The target is a TfoX/Sxy family protein from Alphaproteobacteria.

Target sequence: MSLQLARAQAEEIAERIAGLGPVAVTRFFSGAGLVLEGVQFAFVIAGSLYLKVDDETRPQFEAAGAAPFSYSGPKKQVVVTSYYETPASVLEEDDTLTAWAADAFGAARRTQAKKPKRARKPKAAKSS

Starting nanobody (VHH), numbered sequentially along the chain: EVQLVESGGGLVQPGGSLRLSCAASGRIEGFYAGGWYRQAPGKGRELVAGIYKGAPPPGYADSVKGRFTISRDNAKNTLYLQMNSLRPEDTAVYYCAFRRLVRRGGRVYVYDYWGQGTLVTVSS

Structure prediction before any mutation:
């Protein structure tokens, strides 16, 4: 059951990077999303962790040989250049993974900040 | 407290070379990324080259691949940018930056540190 596996993998990732704050696991496509402060910065699909990317962070993924997320559409391959797979060497150590996840959260926030401004919400309650 | 001091900028002819240095003073524990950025007149700041913990090769902007080389001297806490085959479009203020991850009380905080910038002018 691939969705249950994706959720379990995302929950494991969330625990490994808990120093960033209370990471929530949500449903996303055929997998699971990782959300911090209401902003999705990663997801797990088919056993792979994908991290949010913008122009500032994309070169580090490409230098490591990581590919963007893609899937087959009805008529063509769809490439999502805003998410890249996590290099295996990053997954090996919690501090390294946490650093790359922090950068992904930064990319996600920068991407959100380019949209029209909305009324500011109160910050989320303290984590336990 | 961390201070970043850049050096090595100047005026050079097309095809020439420069080596930029960025020395970090103070405690640098927890730095996981270092990089060079540039800002040309009337343009936004862009990444030139970066070194990242967990990524074996450095990352480069397409416009500088094969011409620029980033390197780090861990003993001296210094980041270098070797710039070869310089072109007029490389003219910009170059900034070094470091990113630090700090763990405190089960929380993680990320800090950015920037140098003052050093001007590189490529002109015949």
């Amino acid at each position: 059951m691939s969705l249950q596996l994706a959720r379990a993998q995302a929950e494991e990732i969330a625990e490994r990077i808990a120093g960033l704050g209370p990471v929530a696991v949500t449903r996303f496509f055929s997998g699971a999303g990782l959300v911090l402060e209401g902003v999705q910065f990663a997801f797990v699909i088919a056993g792979s962790l994908y991290l949010k990317v913008d122009d500032e962070t994309r070169p580090q993924f490409e230098a490591a040989g990581a590919a963007p997320f893609s899937y087959s559409g009805p008529k063509k391959q769809v490439v999502v250049t805003s998410y890249y797979e996590t290099p295996a060497s990053v997954l090996e150590e919690d501090d390294t993974l946490t650093a790359w996840a922090a950068d992904a959260f930064g990319a996600a926030r920068r991407t959100q900040a380019k949209k029209p401004k909305r009324a500011r919400k109160p910050k989320a309650a303290k984590s336990s | 407290e961390v201070q970043l001091v850049e050096s090595g900028g100047g005026l050079v002819q097309p095809g020439g070379s420069l080596r930029l240095s960025c020395a970090a003073s103070g405690r640098i524990e927890g730095f996981y990324a270092g990089g060079w950025y540039r800002q040309a007149p009337g343009k936004g700041r862009e990444l030139v080259a970066g070194i990242y913990k967990g990524a074996p090769p450095p990352g480069y902007a397409d416009s500088v691949k094969g011409r620029f080389t980033i390197s780090r001297d861990n003993a001296k806490n210094t980041l270098y940018l070797q710039m070869n085959s310089l072109r007029p479009e490389d003219t910009a203020v170059y900034y070094c930056a470091f990113r630090r991850l700090v763990r405190r009380g089960g929380r993680v905080y990320v800090y950015d540190y920037w140098g003052q910038g050093t001007l590189v002018t490529v002109s015949s």

Nothing here is measured in a lab: every structure and every effect is a computed prediction.

## Mutant 1

After p.Tyr52Met/p.Gly54Ser/p.Arg99Val, the binder is predicted to lose affinity relative to the starting design, which remains the incumbent. In the starting CDR2, Tyr52 rests against target Gln60 and the Gly54 backbone hydrogen-bonds to target Ser89. In CDR3, Arg99 forms a salt bridge with target Asp103, which valine cannot do. The mutant has no reliable pose, and any of the three changes could be responsible.

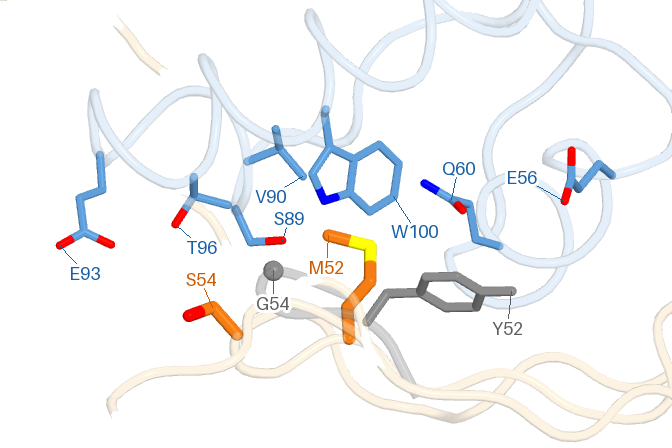
p.Gly54Ser/p.Tyr52Met overlaid on the earlier pose, with old side chains gray, new ones orange and target residues, including Gln60 and Ser89, blue. In every panel, a dashed line is a polar contact in that particular model; the text goes by what most predictions agree on, which may be fewer bonds.

## Mutant 2

Put simply, p.Glu29Ser/p.Ala55Val/p.Pro57Gly is predicted to make the binder stick more tightly, and it becomes the incumbent. In CDR2, Ala55 meets only target Trp100, whereas valine also reaches target Ala63 and Ala64. Gly57 gives up most of proline's contact with target Ala63, and CDR1 position 29 makes no lasting contact either way. The wider nonpolar contact or a freer loop may outweigh the loss of two backbone hydrogen bonds, from binder Lys53 and Gly54 to target Trp100 and Ser89.

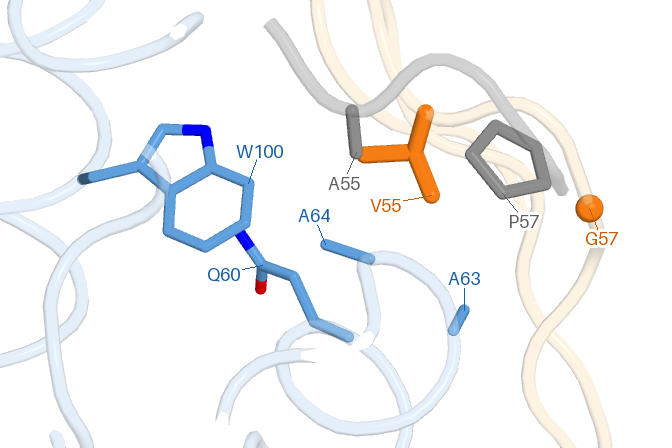
p.Ala55Val/p.Pro57Gly beside target Ala63, Ala64 and Trp100.

## Mutant 3

p.Tyr52Asp/p.Gly57Gln vs. the incumbent: predicted to be far weaker. Aspartate replaces the ring lying against target Gln60 with a short, charged group, while glutamine adds bulk where binder Gly57 grazes target Ala63. Lost aromatic packing is a plausible cause, but the mutant cannot be placed with confidence.

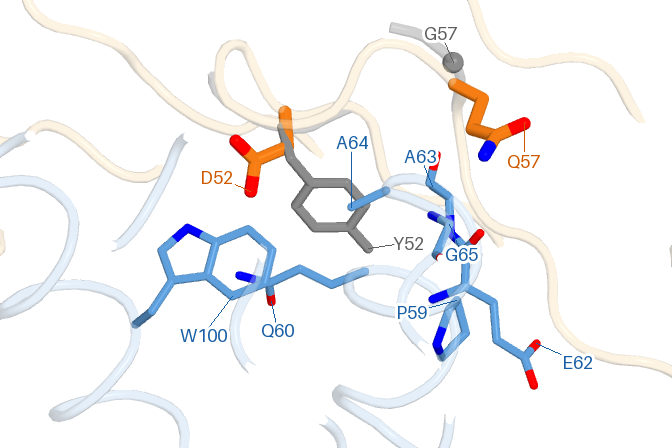
p.Tyr52Asp/p.Gly57Gln overlaid on the earlier pose, near target Gln60 and Ala63.

## Mutant 4

After p.Gly57Pro/p.Arg104Val, the binder is expected to show a large loss in affinity relative to the incumbent. No dependable pose emerges, and the old contacts do not explain why: binder Gly57 only brushes target Ala63, and CDR3 Arg104 has no steady partner. The starting binder accommodates Pro57, so proline may sit poorly alongside Val55, or Arg104 may matter indirectly.

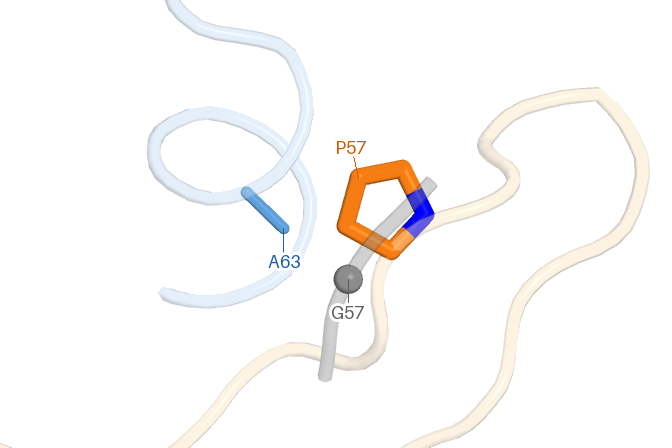
p.Gly57Pro beside target Ala63.

## Mutant 5

Put simply, p.Tyr52Met/p.Gly59Thr/p.Leu101Lys makes the modelled binder stick far less tightly, with no trustworthy pose. In the incumbent, CDR3 Leu101 lies against Thr98 and Ala99 on a target helix, where a lysine charge could be costly to bury. CDR2 also loses its ring against target Gln60 and gains bulk at position 59, close to target Pro59 and Ala63.

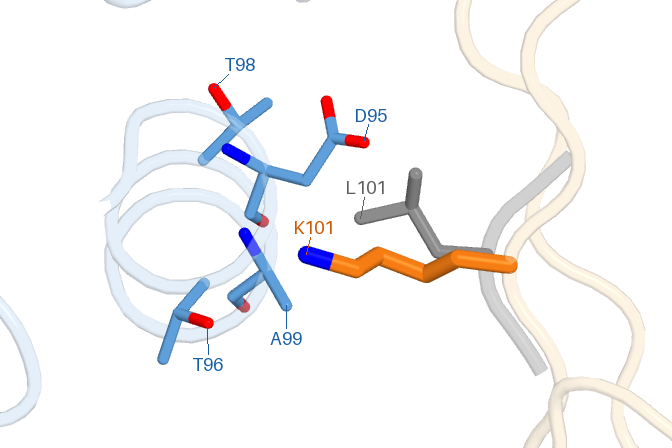
p.Leu101Lys overlaid on the earlier pose, near target Asp95, Thr98 and Ala99.

## Mutant 6

p.Val55Ala/p.Tyr111Asp vs. the incumbent: far stronger in prediction, so both substitutions carry forward. The pose shifts, and binder Ala55 keeps target Ala63 and Ala64 while releasing target Trp100. The backbone hydrogen bonds of binder Lys53 and Gly54 return, and binder Pro56 settles against target Ala64, although CDR3 Arg103 loses its salt bridge to target Asp95. The smaller side chain may let CDR2 seat better. CDR3 position 111 has no steady contact before or after, but could contribute indirectly.

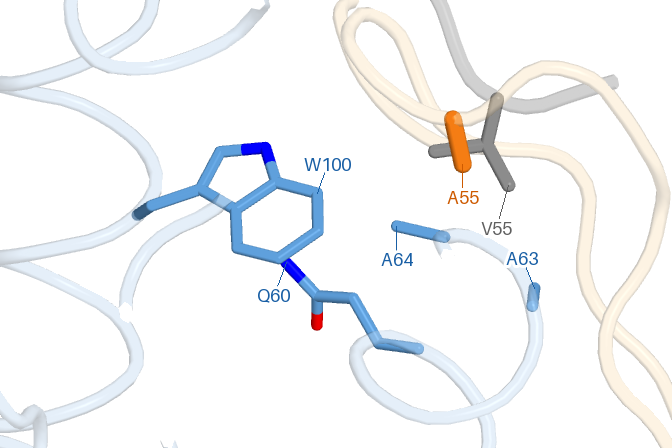
p.Val55Ala beside target Ala63, Ala64 and Trp100.

## Mutant 7

After p.Arg99Asn/p.Leu101Gln/p.Val108Met, computed affinity falls far below the incumbent's, and the pose is uncertain. All three sites lie in CDR3. Asparagine removes the charge paired with target Asp103, and glutamine puts a polar amide where leucine meets target Thr98 and Ala99. Binder Val108 touches target Gly19 and bonds to it backbone to backbone, a link that should depend less on the side chain.

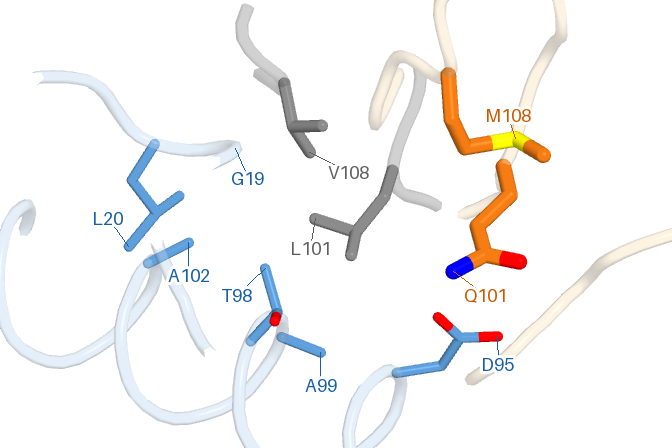
p.Val108Met/p.Leu101Gln overlaid on the earlier pose, near target Gly19, Thr98 and Ala99.

## Mutant 8

Put simply, p.Leu101Tyr/p.Arg107Ser is expected to make the binder hold far less tightly. Tyrosine keeps target Ala99 but loses target Thr98. Serine gives up everything CDR3 Arg107 provides: a hydrogen bond to the target Leu20 backbone, packing against target Gly21 and a salt bridge with target Glu37. The pose moves, and framework Tyr37 leaves target Glu56. Either an oversized ring or the missing arginine could account for the drop.

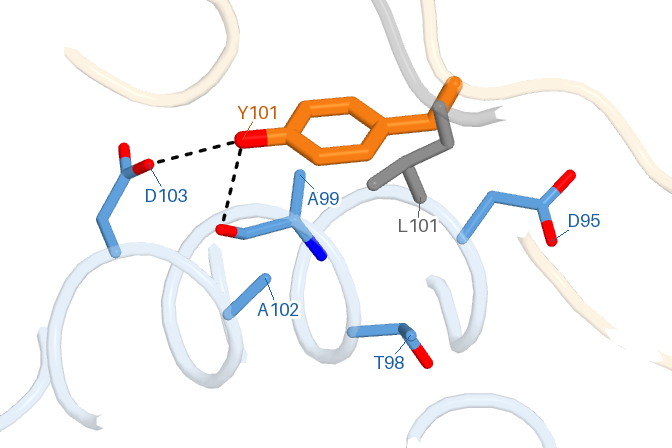
p.Leu101Tyr beside target Thr98, Ala99 and Ala102.

## Mutant 9

p.Tyr52Asn/p.Gly54Ser/p.Pro56Ala vs. the incumbent: computed to be far weaker. In the incumbent, these CDR2 residues contact target Gln60, Ser89 and Ala64, respectively. Replacing an aromatic ring, a flexible glycine and a rigid proline together may reshape the loop, though there is no reliable pose to confirm it.

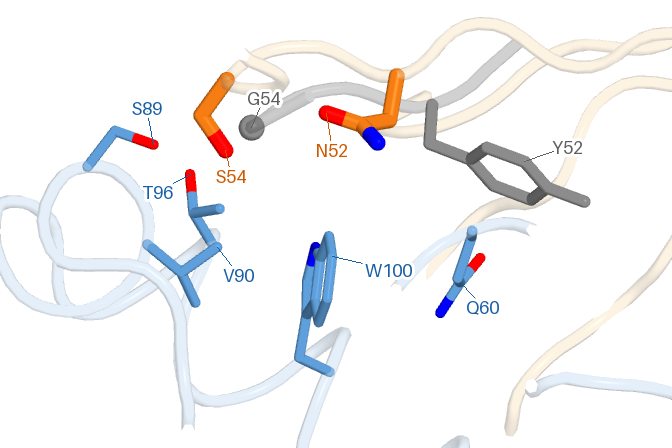
p.Gly54Ser/p.Tyr52Asn near target Gln60, Ser89 and Trp100.

## Mutant 10

After p.Ser29Glu/p.Asp112Glu, the binder shows a predicted gain in affinity and takes over as incumbent. CDR1 regains its original glutamate, and the acidic side chain at CDR3 position 112 grows by one methylene. Neither position steadily touches the target before or after, so the contacts leave this gain unexplained.

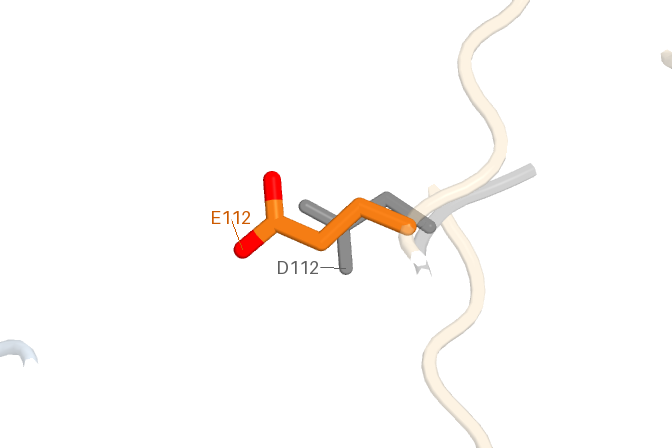
p.Asp112Glu, with no target residue near enough to draw.

## Mutant 11

Put simply, p.Gly34Met/p.Pro58Gly/p.Asp111Gly makes the modelled binder stick more tightly, and all three substitutions are kept. Binder positions 34 (CDR1) and 111 (CDR3) still lack steady contacts, and position 58 (CDR2) still only skims target Ala63. Elsewhere, binder Arg103 recovers its salt bridge with target Asp95, while framework Leu47 leaves target Glu56. The benefit is probably indirect, perhaps through loop adjustments that the glycines permit.

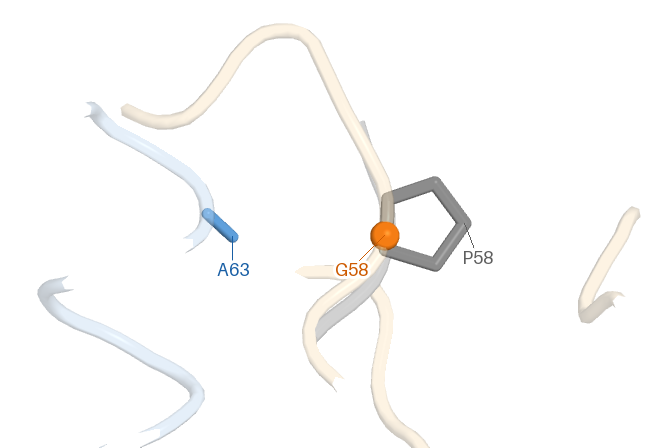
p.Pro58Gly beside target Ala63.

## Mutant 12

p.Gly54Ile/p.Gly106Gln vs. the incumbent: about equivalent in predicted affinity, so the incumbent stays. Binder Ile54 trades the backbone bond to target Ser89 for packing against target Trp100, while CDR3 position 106 still just grazes target Gly19. Binder Leu47, Tyr52 and Arg99 gain contacts with target Glu56, Ala63 and Gln60, respectively, but binder Lys53 loses its backbone bond. Target Glu62 parts from both an attractive Lys65 and a repulsive Asp62 in the framework. Gains and losses appear to cancel.

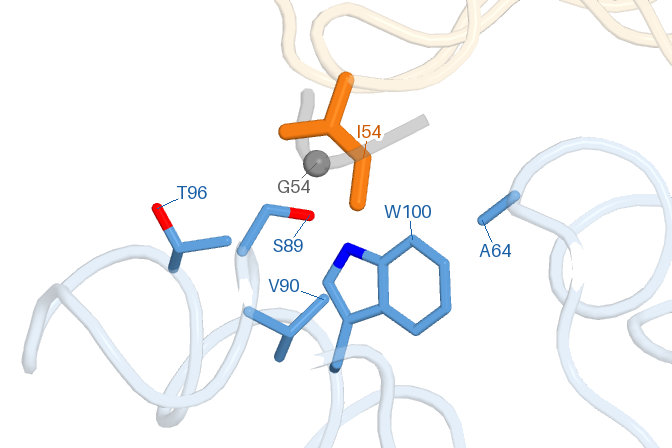
p.Gly54Ile beside target Ser89 and Trp100.

## Mutant 13

After p.Gly57Asp/p.Gly59Tyr/p.Val108Leu, the binder is predicted to show rough parity in affinity with the incumbent, which is retained. Binder Asp57 stays marginal at target Ala63, Tyr59 leans on target Pro59, and Leu108 preserves both packing and the backbone bond at target Gly19. Binder Tyr52 and Arg99 add contacts with target Ala63 and Gln60, possibly offset by the lost salt bridges of binder Lys65 and Arg103.

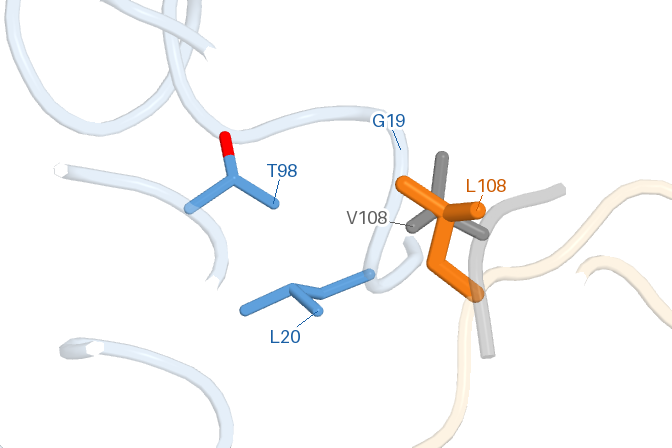
p.Val108Leu beside target Gly19, Leu20 and Thr98.

## Mutant 14

Put simply, p.Tyr32Val/p.Arg99Lys is predicted to make the binder stick far less tightly, and no convincing pose forms. In the incumbent, CDR1 Tyr32 covers target Ala99 and Asp103 and hydrogen-bonds to that aspartate, which also pairs with binder Arg99. Valine lacks the ring and hydroxyl, and lysine keeps the charge without arginine's broad hydrogen-bonding group. Together they probably undo the hold on target Asp103.

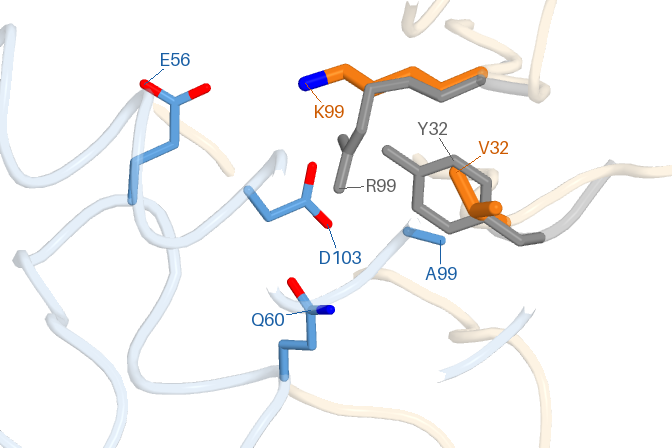
p.Tyr32Val/p.Arg99Lys overlaid on the earlier pose, near target Ala99 and Asp103.

## Mutant 15

p.Gly54Thr/p.Leu101Met/p.Val108His vs. the incumbent: far weaker, as modelled. Binder Thr54 only brushes target Ser89, Val90, Thr96 and Trp100, and the backbone bonds from binder positions 53 and 54 disappear. Binder Met101 keeps target Ala99 but exchanges target Asp95 and Thr98 for Ala102, while binder His108 retains the contacts with target Gly19. Mutant 12 tolerates losing the same backbone bonds, so the cause may be threonine's lack of compensating packing or methionine's altered fit.

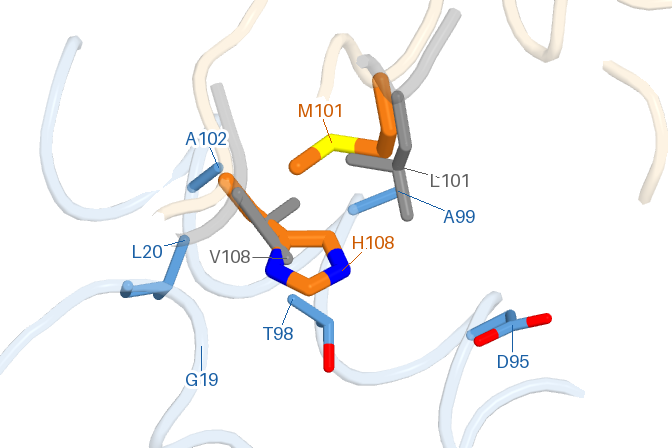
p.Leu101Met/p.Val108His near target Gly19, Thr98, Ala99 and Ala102.

## Mutant 16

After p.Tyr52His/p.Gly54Asn/p.Ala55Ser, the binder is expected to lose affinity relative to the incumbent. In CDR2, His52 hydrogen-bonds to target Gln60 and Asp103, Asn54 trades the bond to target Ser89 for contact with target Val90, and Ser55 bonds to the target Gln60 backbone but leaves target Ala64. Framework Arg45 and Leu47 engage target Glu56, while binder Lys53 and Arg107 lose their bonds to target Trp100 and Leu20. The new polar contacts may not repay those losses and the cost of shedding water.

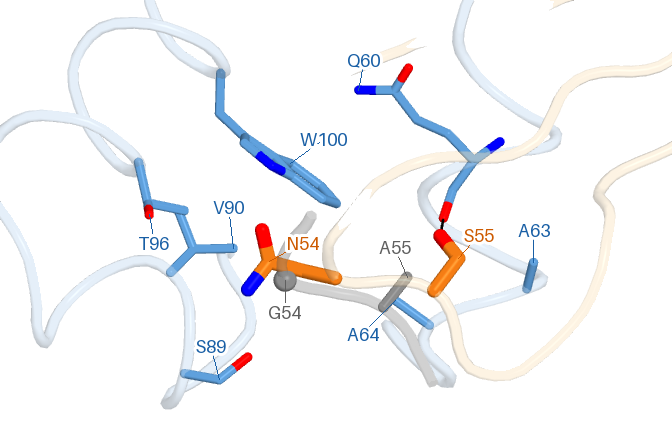
p.Gly54Asn/p.Ala55Ser near target Gln60, Ala63, Ser89 and Val90.

## Mutant 17

Put simply, p.Ala55Met/p.Gly57Val/p.Arg103His is computed to make the binder stick far less tightly. Binder Met55 exchanges target Ala63 for Trp100, binder Val57 takes up target Ala63, and binder Gly54 loses its bond to target Ser89. Binder His103 drops the salt bridge to target Asp95. Mutants 6 and 13 lose that bridge without a net penalty, so crowding in CDR2 may share the blame.

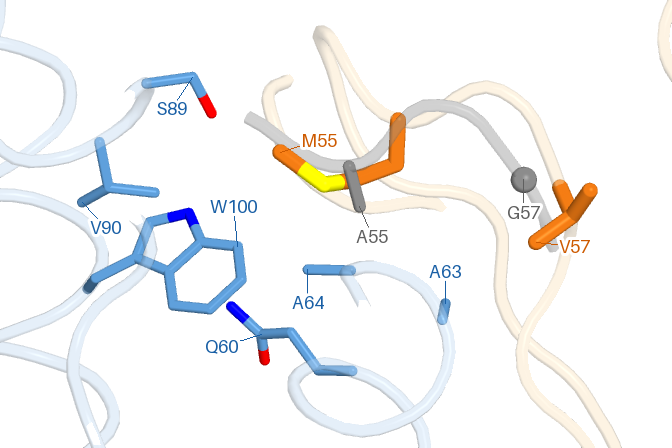
p.Ala55Met/p.Gly57Val near target Ala63, Ala64, Ser89 and Trp100.

## What the predictions favor

The overall best is mutant 11, with a confidently modelled interface and far stronger predicted binding than the start. Its net substitutions are p.Gly34Met/p.Pro57Gly/p.Pro58Gly/p.Tyr111Gly/p.Asp112Glu.

Final sequence: EVQLVESGGGLVQPGGSLRLSCAASGRIEGFYAMGWYRQAPGKGRELVAGIYKGAPGGGYADSVKGRFTISRDNAKNTLYLQMNSLRPEDTAVYYCAFRRLVRRGGRVYVGEYWGQGTLVTVSS

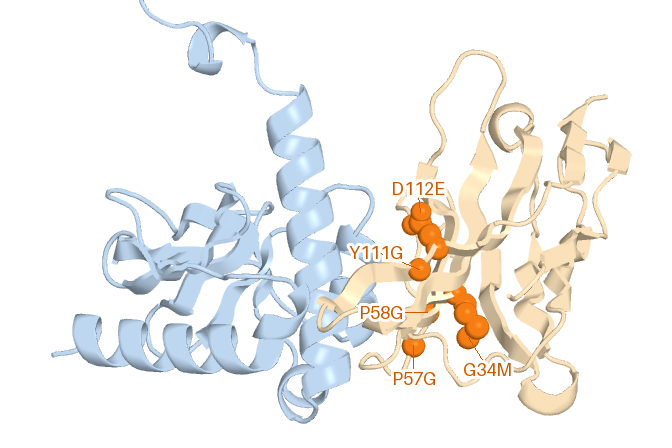
The whole final complex, with the target pale blue, the binder pale orange and side chains that differ from the start as orange spheres.

Every net substitution lies at or beyond the edge of the interface, and none is tested alone, so preferences at single positions are inferences. The predictions favor keeping the binder residues that face the target helix from Asp95 to Asp103: an aromatic hydrogen-bond donor at Tyr32, arginines at 99 and 103 for the two acids, and a branched, nonpolar Leu101. They also favor binder Tyr52 against target Gln60, binder Arg107 by target Leu20 and Gly21, and valine or leucine at binder position 108, bonded through its backbone to target Gly19.

In CDR2, the predictions favor small Gly54 and Ala55, with backbone bonds to target Ser89 and Trp100, and flexible glycines at 57 and 58, although Ile54 and Aspartate 57 are tolerated. They argue against polar side chains at binder position 54, combined bulk at 55 and 57, and replacing binder Tyr52, Arg99 or Leu101, since every mutant that alters one of those three fares worse.